Nanobody design against a Jeotgalibaca porci DUF3168 protein

The target is a DUF3168 domain-containing protein from Jeotgalibaca porci, and the sequence used may cover just one domain of it.

Target sequence: MTPSNAIFRTLYGLAMAHGDTYDYVPDASAKYPFIYVGEAFNTDTSNSELIGTVSQTIHLYGTRTQRNALDKMAMRIHDDAVKVREAFNYKVRMSAYNDRVVNDNSTATPLLHYVLELEFQYTKRG

Starting nanobody (VHH): DVQLQESGGGLVQAGGSLRLSCAASGSISDFNVMGWWRQAPGKEREFVARIYSDGDTYLADSVKGRFTISIDSAENTLALQMNRLKPEDTAVYYCFAFRGQLYWGQGTQVTVSS

Co-folded model of the target and the binder:
């Protein structure tokens, strides 16, 4: 299992503990708030396959009235992600975390969109 | 290794009640969040409820007012009290817990007959 897939699956499970979770952007029938676990990006910076970093995005979508709920969800996901130490055959540690809130007022239905970027350093076991 | 074991599923008539339990290996107070997901035949899995270690609870809109989630520290179990059951609640119910990774039980069948 690649480091990207290992971390994606681990963070997908983390997201499932915190709300309705998708690995694609759902259609208009989806209820807010929901979580979209986005793309993972791997950088293997030393020995191939043994050591590197994975950056994973997690997206939270909600209505304008759900700002406090999204903020709390983001905080709870971050708090749990900091404690992740294993992803399948990899030992992992969060090395960076960023979030930003995107407002889109150009539509008739205004939405809040939290983008969480979670970076993990990994080493392959064994 | 954390193991989760559901119990309390079964067949019940519409309008009836069931109480599901989830026993954990080790102390249940060590988990940051625990809860329930369900999956009906031919449908995607659906979030039901979760409870955080600080006591906050969240329930899906489809079960609000009918289901209650709680932790029994003395029995070291997570519970889901399901009242006013409907045929639409028929599913396999899975307990989950998160502590550094997500753990799942094997599921318990709940069947609600009309």
């Amino acid at each position: 299992m690649t480091p990207s897939n290992a971390i994606f699956r681990t963070l997908y499970g983390l997201a499932m503990a915190h709300g309705d979770t998708y690995d694609y952007v759902p259609d208009a029938s989806a209820k807010y708030p929901f979580i979209y676990v986005g793309e993972a990006f791997n950088t293997d910076t030393s020995n191939s396959e043994l050591i590197g970093t994975v950056s994973q995005t997690i997206h939270l979508y909600g209505t304008r009235t759900q700002r406090n709920a999204l903020d709390k969800m983001a905080m709870r996901i971050h708090d749990d992600a900091v404690k992740v130490r294993e992803a399948f055959n990899y030992k992992v540690r969060m090395s960076a975390y960023n979030d930003r809130v995107v407002n889109d007022n150009s539509t008739a239905t205004p939405l809040l969109h939290y983008v969480l970027e979670l970076e993990f350093q990994y080493t392959k076991r064994g | 290794d954390v193991q989760l074991q559901e119990s309390g599923g079964g067949l019940v008539q519409a309008g009836g009640s069931l109480r599901l339990s989830c026993a954990a290996s080790g102390s249940i107070s060590d988990f940051n969040v625990m809860g329930w997901w369900r999956q009906a035949p031919g449908k995607e899995r659906e979030f039901v409820a979760r409870i955080y270690s600080d006591g906050d609870t969240y329930l899906a809109d489809s079960v609000k007012g009918r289901f209650t989630i709680s932790i029994d520290s003395a029995e070291n179990t997570l519970a889901l009290q399901m009242n006013r059951l409907k045929p639409e609640d028929t599913a396999v119910y899975y307990c989950f817990a998160f502590r550094g990774q997500l753990y799942w039980g094997q599921g318990t069948q709940v069947t609600v007959s009309s």

The site on the target includes the helical residues Gly13, Leu14, Met16, Ala17 and His18, the loop that follows them, and a second helical patch carrying Lys72, Arg76, Asp80 and Lys83. Numbering runs sequentially along each chain, without an antibody scheme. All structures here are predicted, and every outcome comes from scoring their interfaces rather than from measurement.

At the start, the nanobody's CDR1 reaches target Asp80, and its CDR2 meets His18, Lys72 and Arg76. CDR3 lies over Gly13, Leu14, Ala17 and Asp80, while framework residues gather around target Met16. Each step makes one or more swaps in the incumbent, the best design so far, and is compared with it.

Step 1. N32K in CDR1, D56F in CDR2 and G100L in CDR3 together score far below the incumbent. No reliable pose is predicted. In the incumbent, Asn32 hydrogen-bonds to target Asp80, Asp56 forms salt bridges with target Lys72 and Arg76, and Gly100 only grazes the target. Phenylalanine cannot replace that charge pairing, which may matter, but the three effects are not separable here.

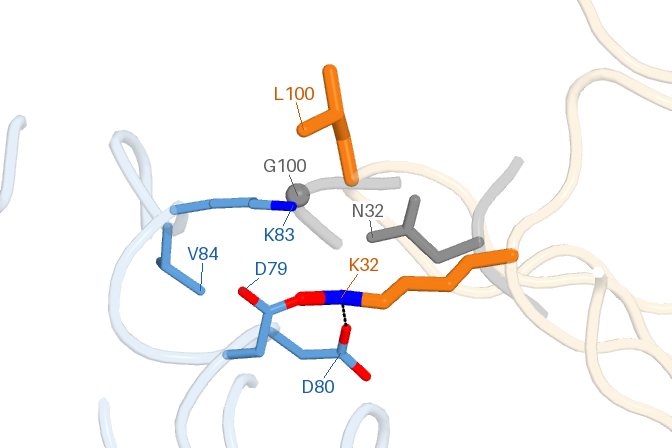
N32K and G100L near target Asp79, Asp80, Lys83 and Val84, with old side chains gray, new ones orange and target residues blue. These views use one predicted model apiece and draw its polar contacts as dashes; the description keeps to bonds found in a majority of the models.

Step 2. V33F in CDR1, with F96L and F98W in CDR3, also scores far below, and the model cannot place the nanobody with confidence. The incumbent's Phe96 packs against target Ala17, and its Phe98 against Leu14 and Asp80. Val33 sits close by, brushing Ala17, His18 and Asp80. All three replacements are hydrophobic, so shape is a likelier problem than polarity.

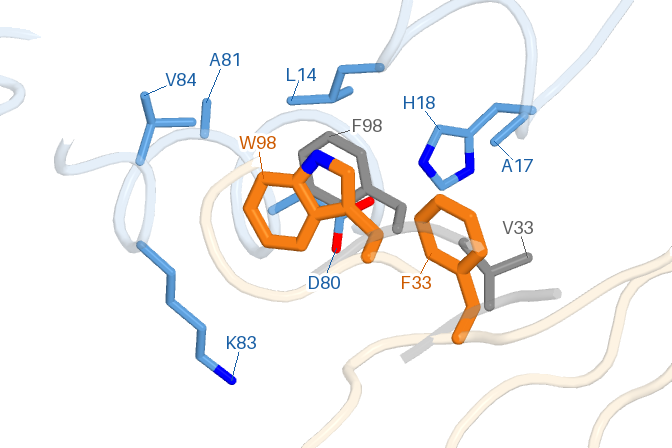
F98W and V33F beside target Leu14, Ala17, His18 and Asp80.

Step 3. D54E in CDR2 scores about level with the incumbent and is not kept. Glu54 makes the same salt bridge to target Arg76 that Asp54 does, and the nanobody's Tyr58 gains a hydrogen bond to that arginine. The long, flexible arginine can apparently meet an acid of either length.

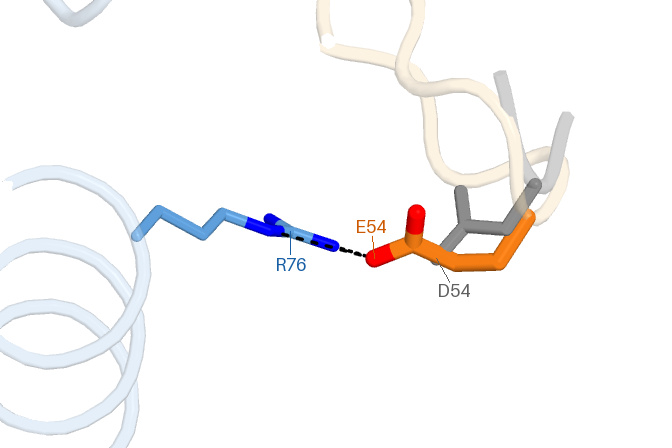
D54E next to target Arg76.

Step 4. With G100L alone, the score is essentially unchanged, so Gly100 stays. The glycine skims target Lys83, Val84 and Arg85, whereas leucine packs against Lys83, to no evident benefit. Since leucine is tolerated here, the result of step 1 more likely traces to N32K, D56F or both.

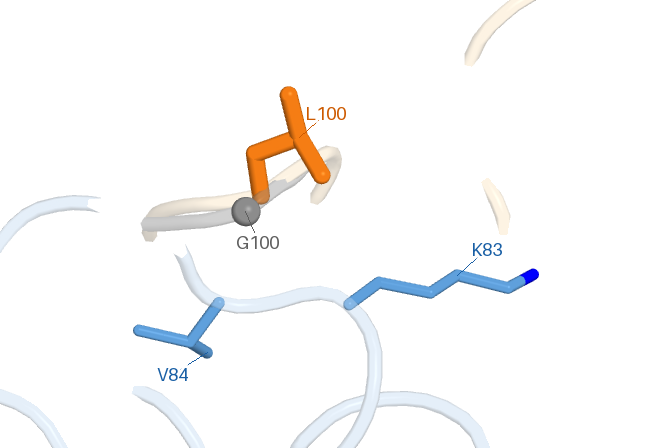
G100L beside target Lys83 and Val84.

Step 5. V33W by itself scores far below the incumbent. No trustworthy pose remains. Valine makes only light contact with target Ala17, His18 and Asp80, but light contact need not mean spare room. A bulky indole probably does not fit between these residues and the nanobody's own loops.

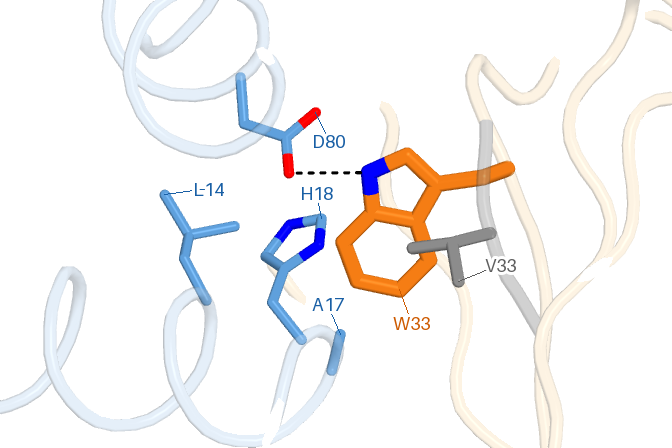
V33W among target Leu14, Ala17, His18 and Asp80.

Step 6. The combination of V33I, D56W and F98N lands far below the incumbent, again without a dependable pose. It slightly enlarges residue 33, removes the acid that pairs with target Lys72 and Arg76, and puts a small polar amide where Phe98 covers target Leu14. Any of these could contribute.

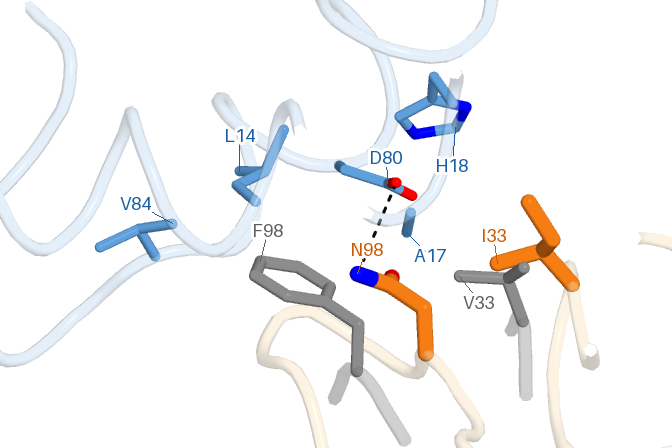
F98N and V33I near target Leu14, Ala17, His18 and Asp80.

Step 7. N32H in CDR1, with R50N and Y58V in CDR2, scores above the incumbent, and all three swaps are carried forward. His32 preserves the hydrogen bond to target Asp80. Arg50 packs on target His18 and bonds to its backbone, while the shorter Asn50 bonds to the backbone of Ala17 instead. Val58 gives up the tyrosine's faint contact with target Lys72 and Arg76, and framework Glu44 gains a hydrogen bond to target Tyr24. This step alone does not show which swap helps.

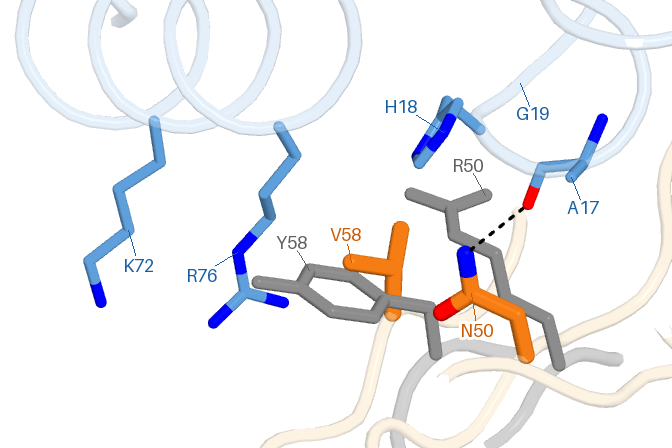
R50N and Y58V with target Ala17, His18, Gly19, Lys72 and Arg76.

Step 8. Y52I in CDR2, plus F96W and F98M in CDR3, scores far below the new incumbent. The predicted placement is uncertain. Tyr52 normally hydrogen-bonds to target His18 and packs against both His18 and Arg76, and isoleucine offers neither its hydroxyl nor its flat ring. The two phenylalanines over target Ala17 and Leu14 change at the same time, so no one swap can be blamed.

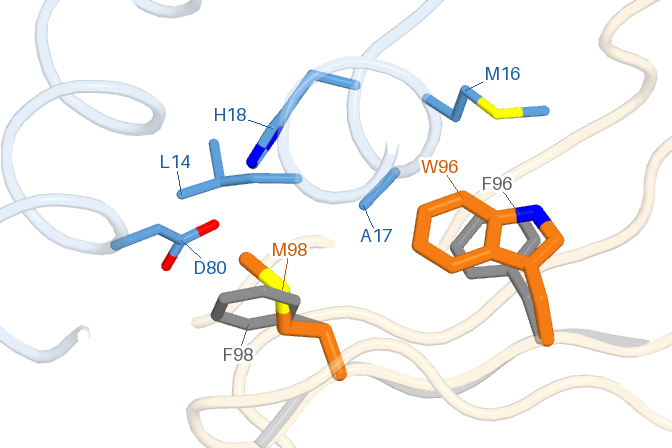
F98M and F96W laid onto the incumbent's pose, near target Leu14, Met16, Ala17, His18 and Asp80.

Step 9. Y52D, F98M and G100I give a score far below the incumbent's. Asp52 forms a salt bridge with target Arg76 but loses the tyrosine's hold on His18. Asn50 also bonds to Arg76, while Asp54 and Asp56 both lose their bridges to it, so the added acid seems to displace existing partners. Met98 keeps the packing on target Leu14 but not on Asp80. Val33 now packs on His18, and Ile100, like the glycine, makes no lasting contact.

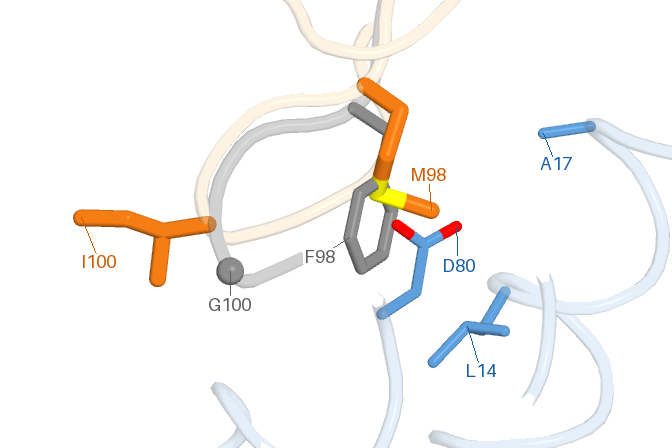
F98M and G100I with target Leu14, Ala17 and Asp80.

Step 10. N50R, which restores the starting residue, scores far below the incumbent. Arginine trades the bond to the target's Ala17 backbone for its earlier contacts with His18, and framework Phe47 loses its packing on target Gly19 and Asp20. The smaller asparagine may let the framework settle against that loop. This single swap suggests that R50N is an important part of the gain in step 7.

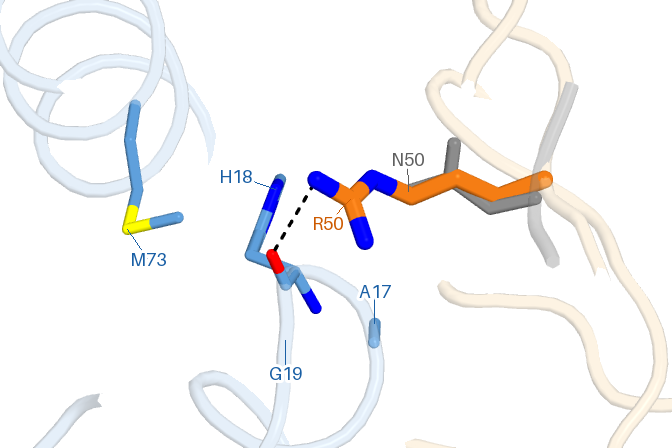
N50R near target Ala17, His18, Gly19 and Met73.

Step 11. H32S scores above the incumbent and takes its place. Serine hydrogen-bonds to target Asp80, just as histidine and asparagine do, so the contacts do not explain the gain. A compact hydroxyl is a good partner for a carboxylate and may simply make the bond with less crowding.

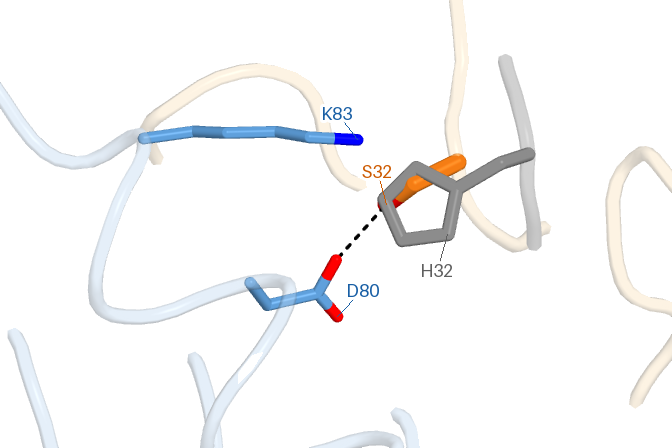
H32S beside target Asp80 and Lys83.

Step 12. Y52A in CDR2, together with F98V and L102F in CDR3, scores below the incumbent. Ala52 loses target His18 and hardly reaches Arg76, while Val98 still packs on Leu14 and Asp80. Phe102 extends the leucine's contact with target Gly13 to Met16 and Ala17. In addition, Val33 packs on His18, and Gln101 bonds to the backbone of target Glu86. These gains may fail to make up for the missing tyrosine, though its effect is not isolated.

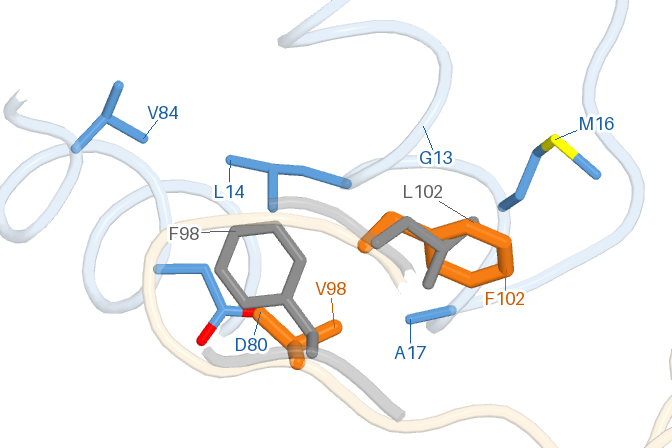
L102F and F98V near target Gly13, Leu14, Met16, Ala17 and Asp80.

Step 13. Y52F, F96Y and L102G score far below the incumbent, and no convincing pose emerges. Residue 52 loses the hydroxyl available to target His18, residue 96 brings a hydroxyl to the nonpolar contact with Ala17, and residue 102 loses the side chain that covers Gly13. The aromatic swaps look conservative, but their cost cannot be separated from that of removing the leucine.

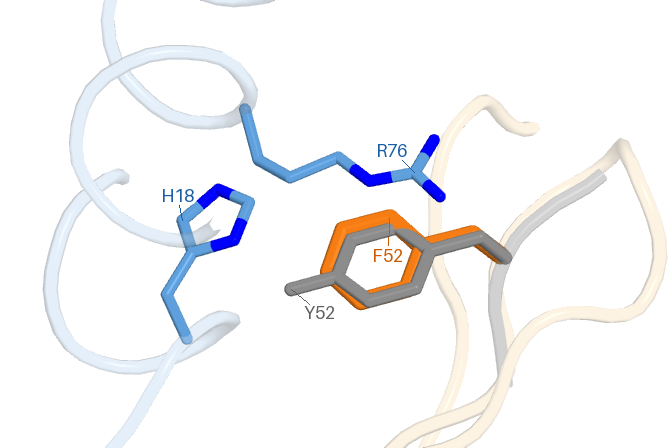
Y52F laid onto the incumbent's pose, with target His18 and Arg76.

Step 14. With V33N, F98P and L102K, the score falls far below the incumbent's. The model finds no settled pose. Polar and charged groups replace nonpolar ones facing target Ala17 and Gly13. Proline removes the ring that lies on target Leu14 and may also distort the CDR3 backbone.

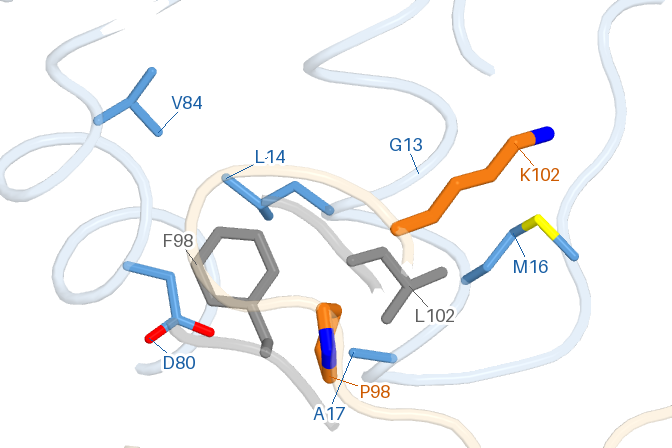
F98P and L102K laid onto the incumbent's pose, near target Gly13, Leu14, Met16, Ala17 and Asp80.

Step 15. Y52E, D54G and F98D come in far below the incumbent, with no reliable placement. The swaps remove the tyrosine that meets target His18 and one of the acids paired with Arg76. In the incumbent's pose, Asp98 would also face hydrophobic Leu14 and like-charged Asp80, a poor match on both counts.

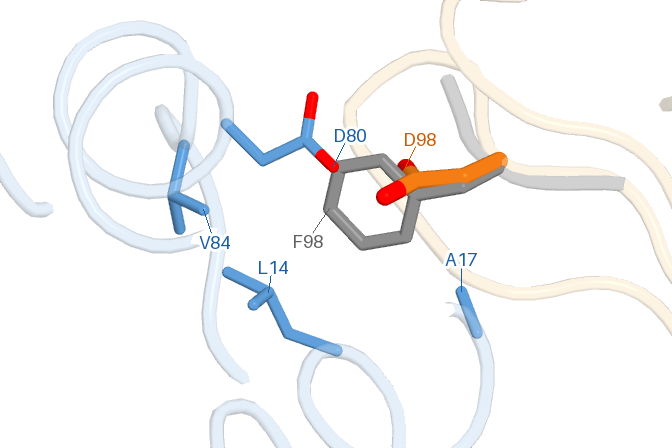
F98D laid onto the incumbent's pose, near target Leu14, Ala17, Asp80 and Val84.

Step 16. V33S, N50R and G100S score far below the incumbent. Yet Arg50 packs on and bonds to target Ala17 and His18, and adds a salt bridge to Asp80. Ser100 packs on target Arg85 with a backbone-to-backbone hydrogen bond, and framework Arg45 packs on Met16, while Ser33 only brushes Asp80. As in step 10, Phe47 loses its packing on target Asp20, hinting that Arg50 disturbs the framework's fit however well it bonds locally.

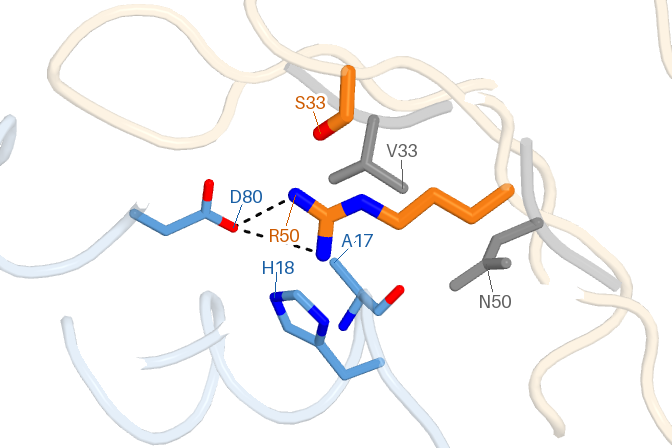
N50R and V33S with target Ala17, His18 and Asp80.

Step 17. V33I, D54P and G100S together score far below the incumbent. The pose is again unresolved. Proline cannot make Asp54's salt bridge to target Arg76 and may reshape the CDR2 turn. Isoleucine adds bulk near target Ala17 and His18, and serine replaces a glycine at the edge of the site, beside Lys83 and Val84. Their separate effects are unknown.

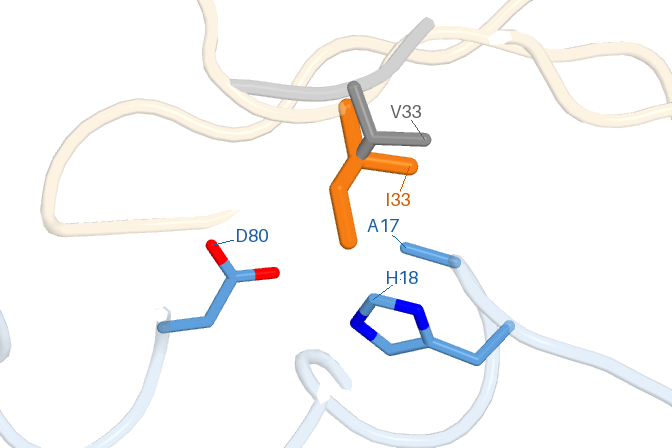
V33I laid onto the incumbent's pose, near target Ala17, His18 and Asp80.

The best design overall is the one from step 11, which differs from the start by N32S, R50N and Y58V. It scores far above the starting nanobody, and its interface is predicted with confidence.

Final sequence: DVQLQESGGGLVQAGGSLRLSCAASGSISDFSVMGWWRQAPGKEREFVANIYSDGDTVLADSVKGRFTISIDSAENTLALQMNRLKPEDTAVYYCFAFRGQLYWGQGTQVTVSS

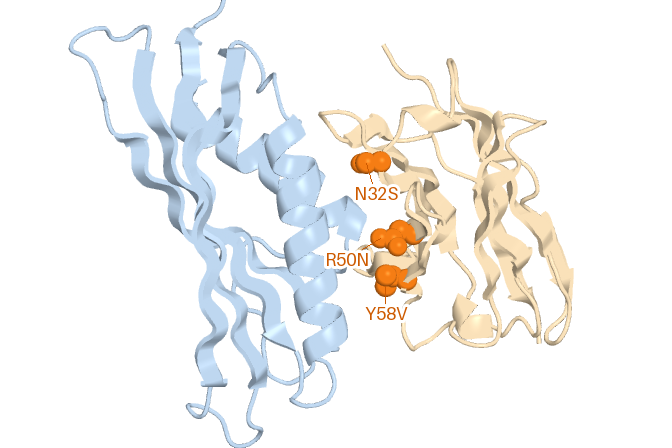
The whole final complex, with the target pale blue, the nanobody pale orange and the side chains that differ from the start as orange spheres.

The predictions favor a binder that covers the target's Gly13 to Ala17 stretch with hydrophobic side chains: Leu102 on Gly13, Phe98 on Leu14, Trp37 and Trp104 on Met16, and Phe96 on Ala17. Around this patch, they favor a small hydrogen-bonding residue at 32 for target Asp80, with serine the best tried. A short Asn50 reaches the Ala17 backbone and appears to let Phe47 lie against target His18, Gly19 and Asp20. Tyr52 spans target His18 and Arg76, and acids at 54 and 56 meet the positive patch of Arg76 and Lys72, with aspartate or glutamate serving at 54.

The clearest things to avoid are tryptophan at 33 and arginine at 50, each predicted to be very costly on its own. Every variant that replaces Val33, Tyr52, Asp56, Phe96, Phe98 or Leu102 scores lower, so the predictions favor keeping them, although nearly all of that evidence comes from combined swaps. Extra contacts at the edge of the site, such as leucine at 100, bring no predicted gain by themselves.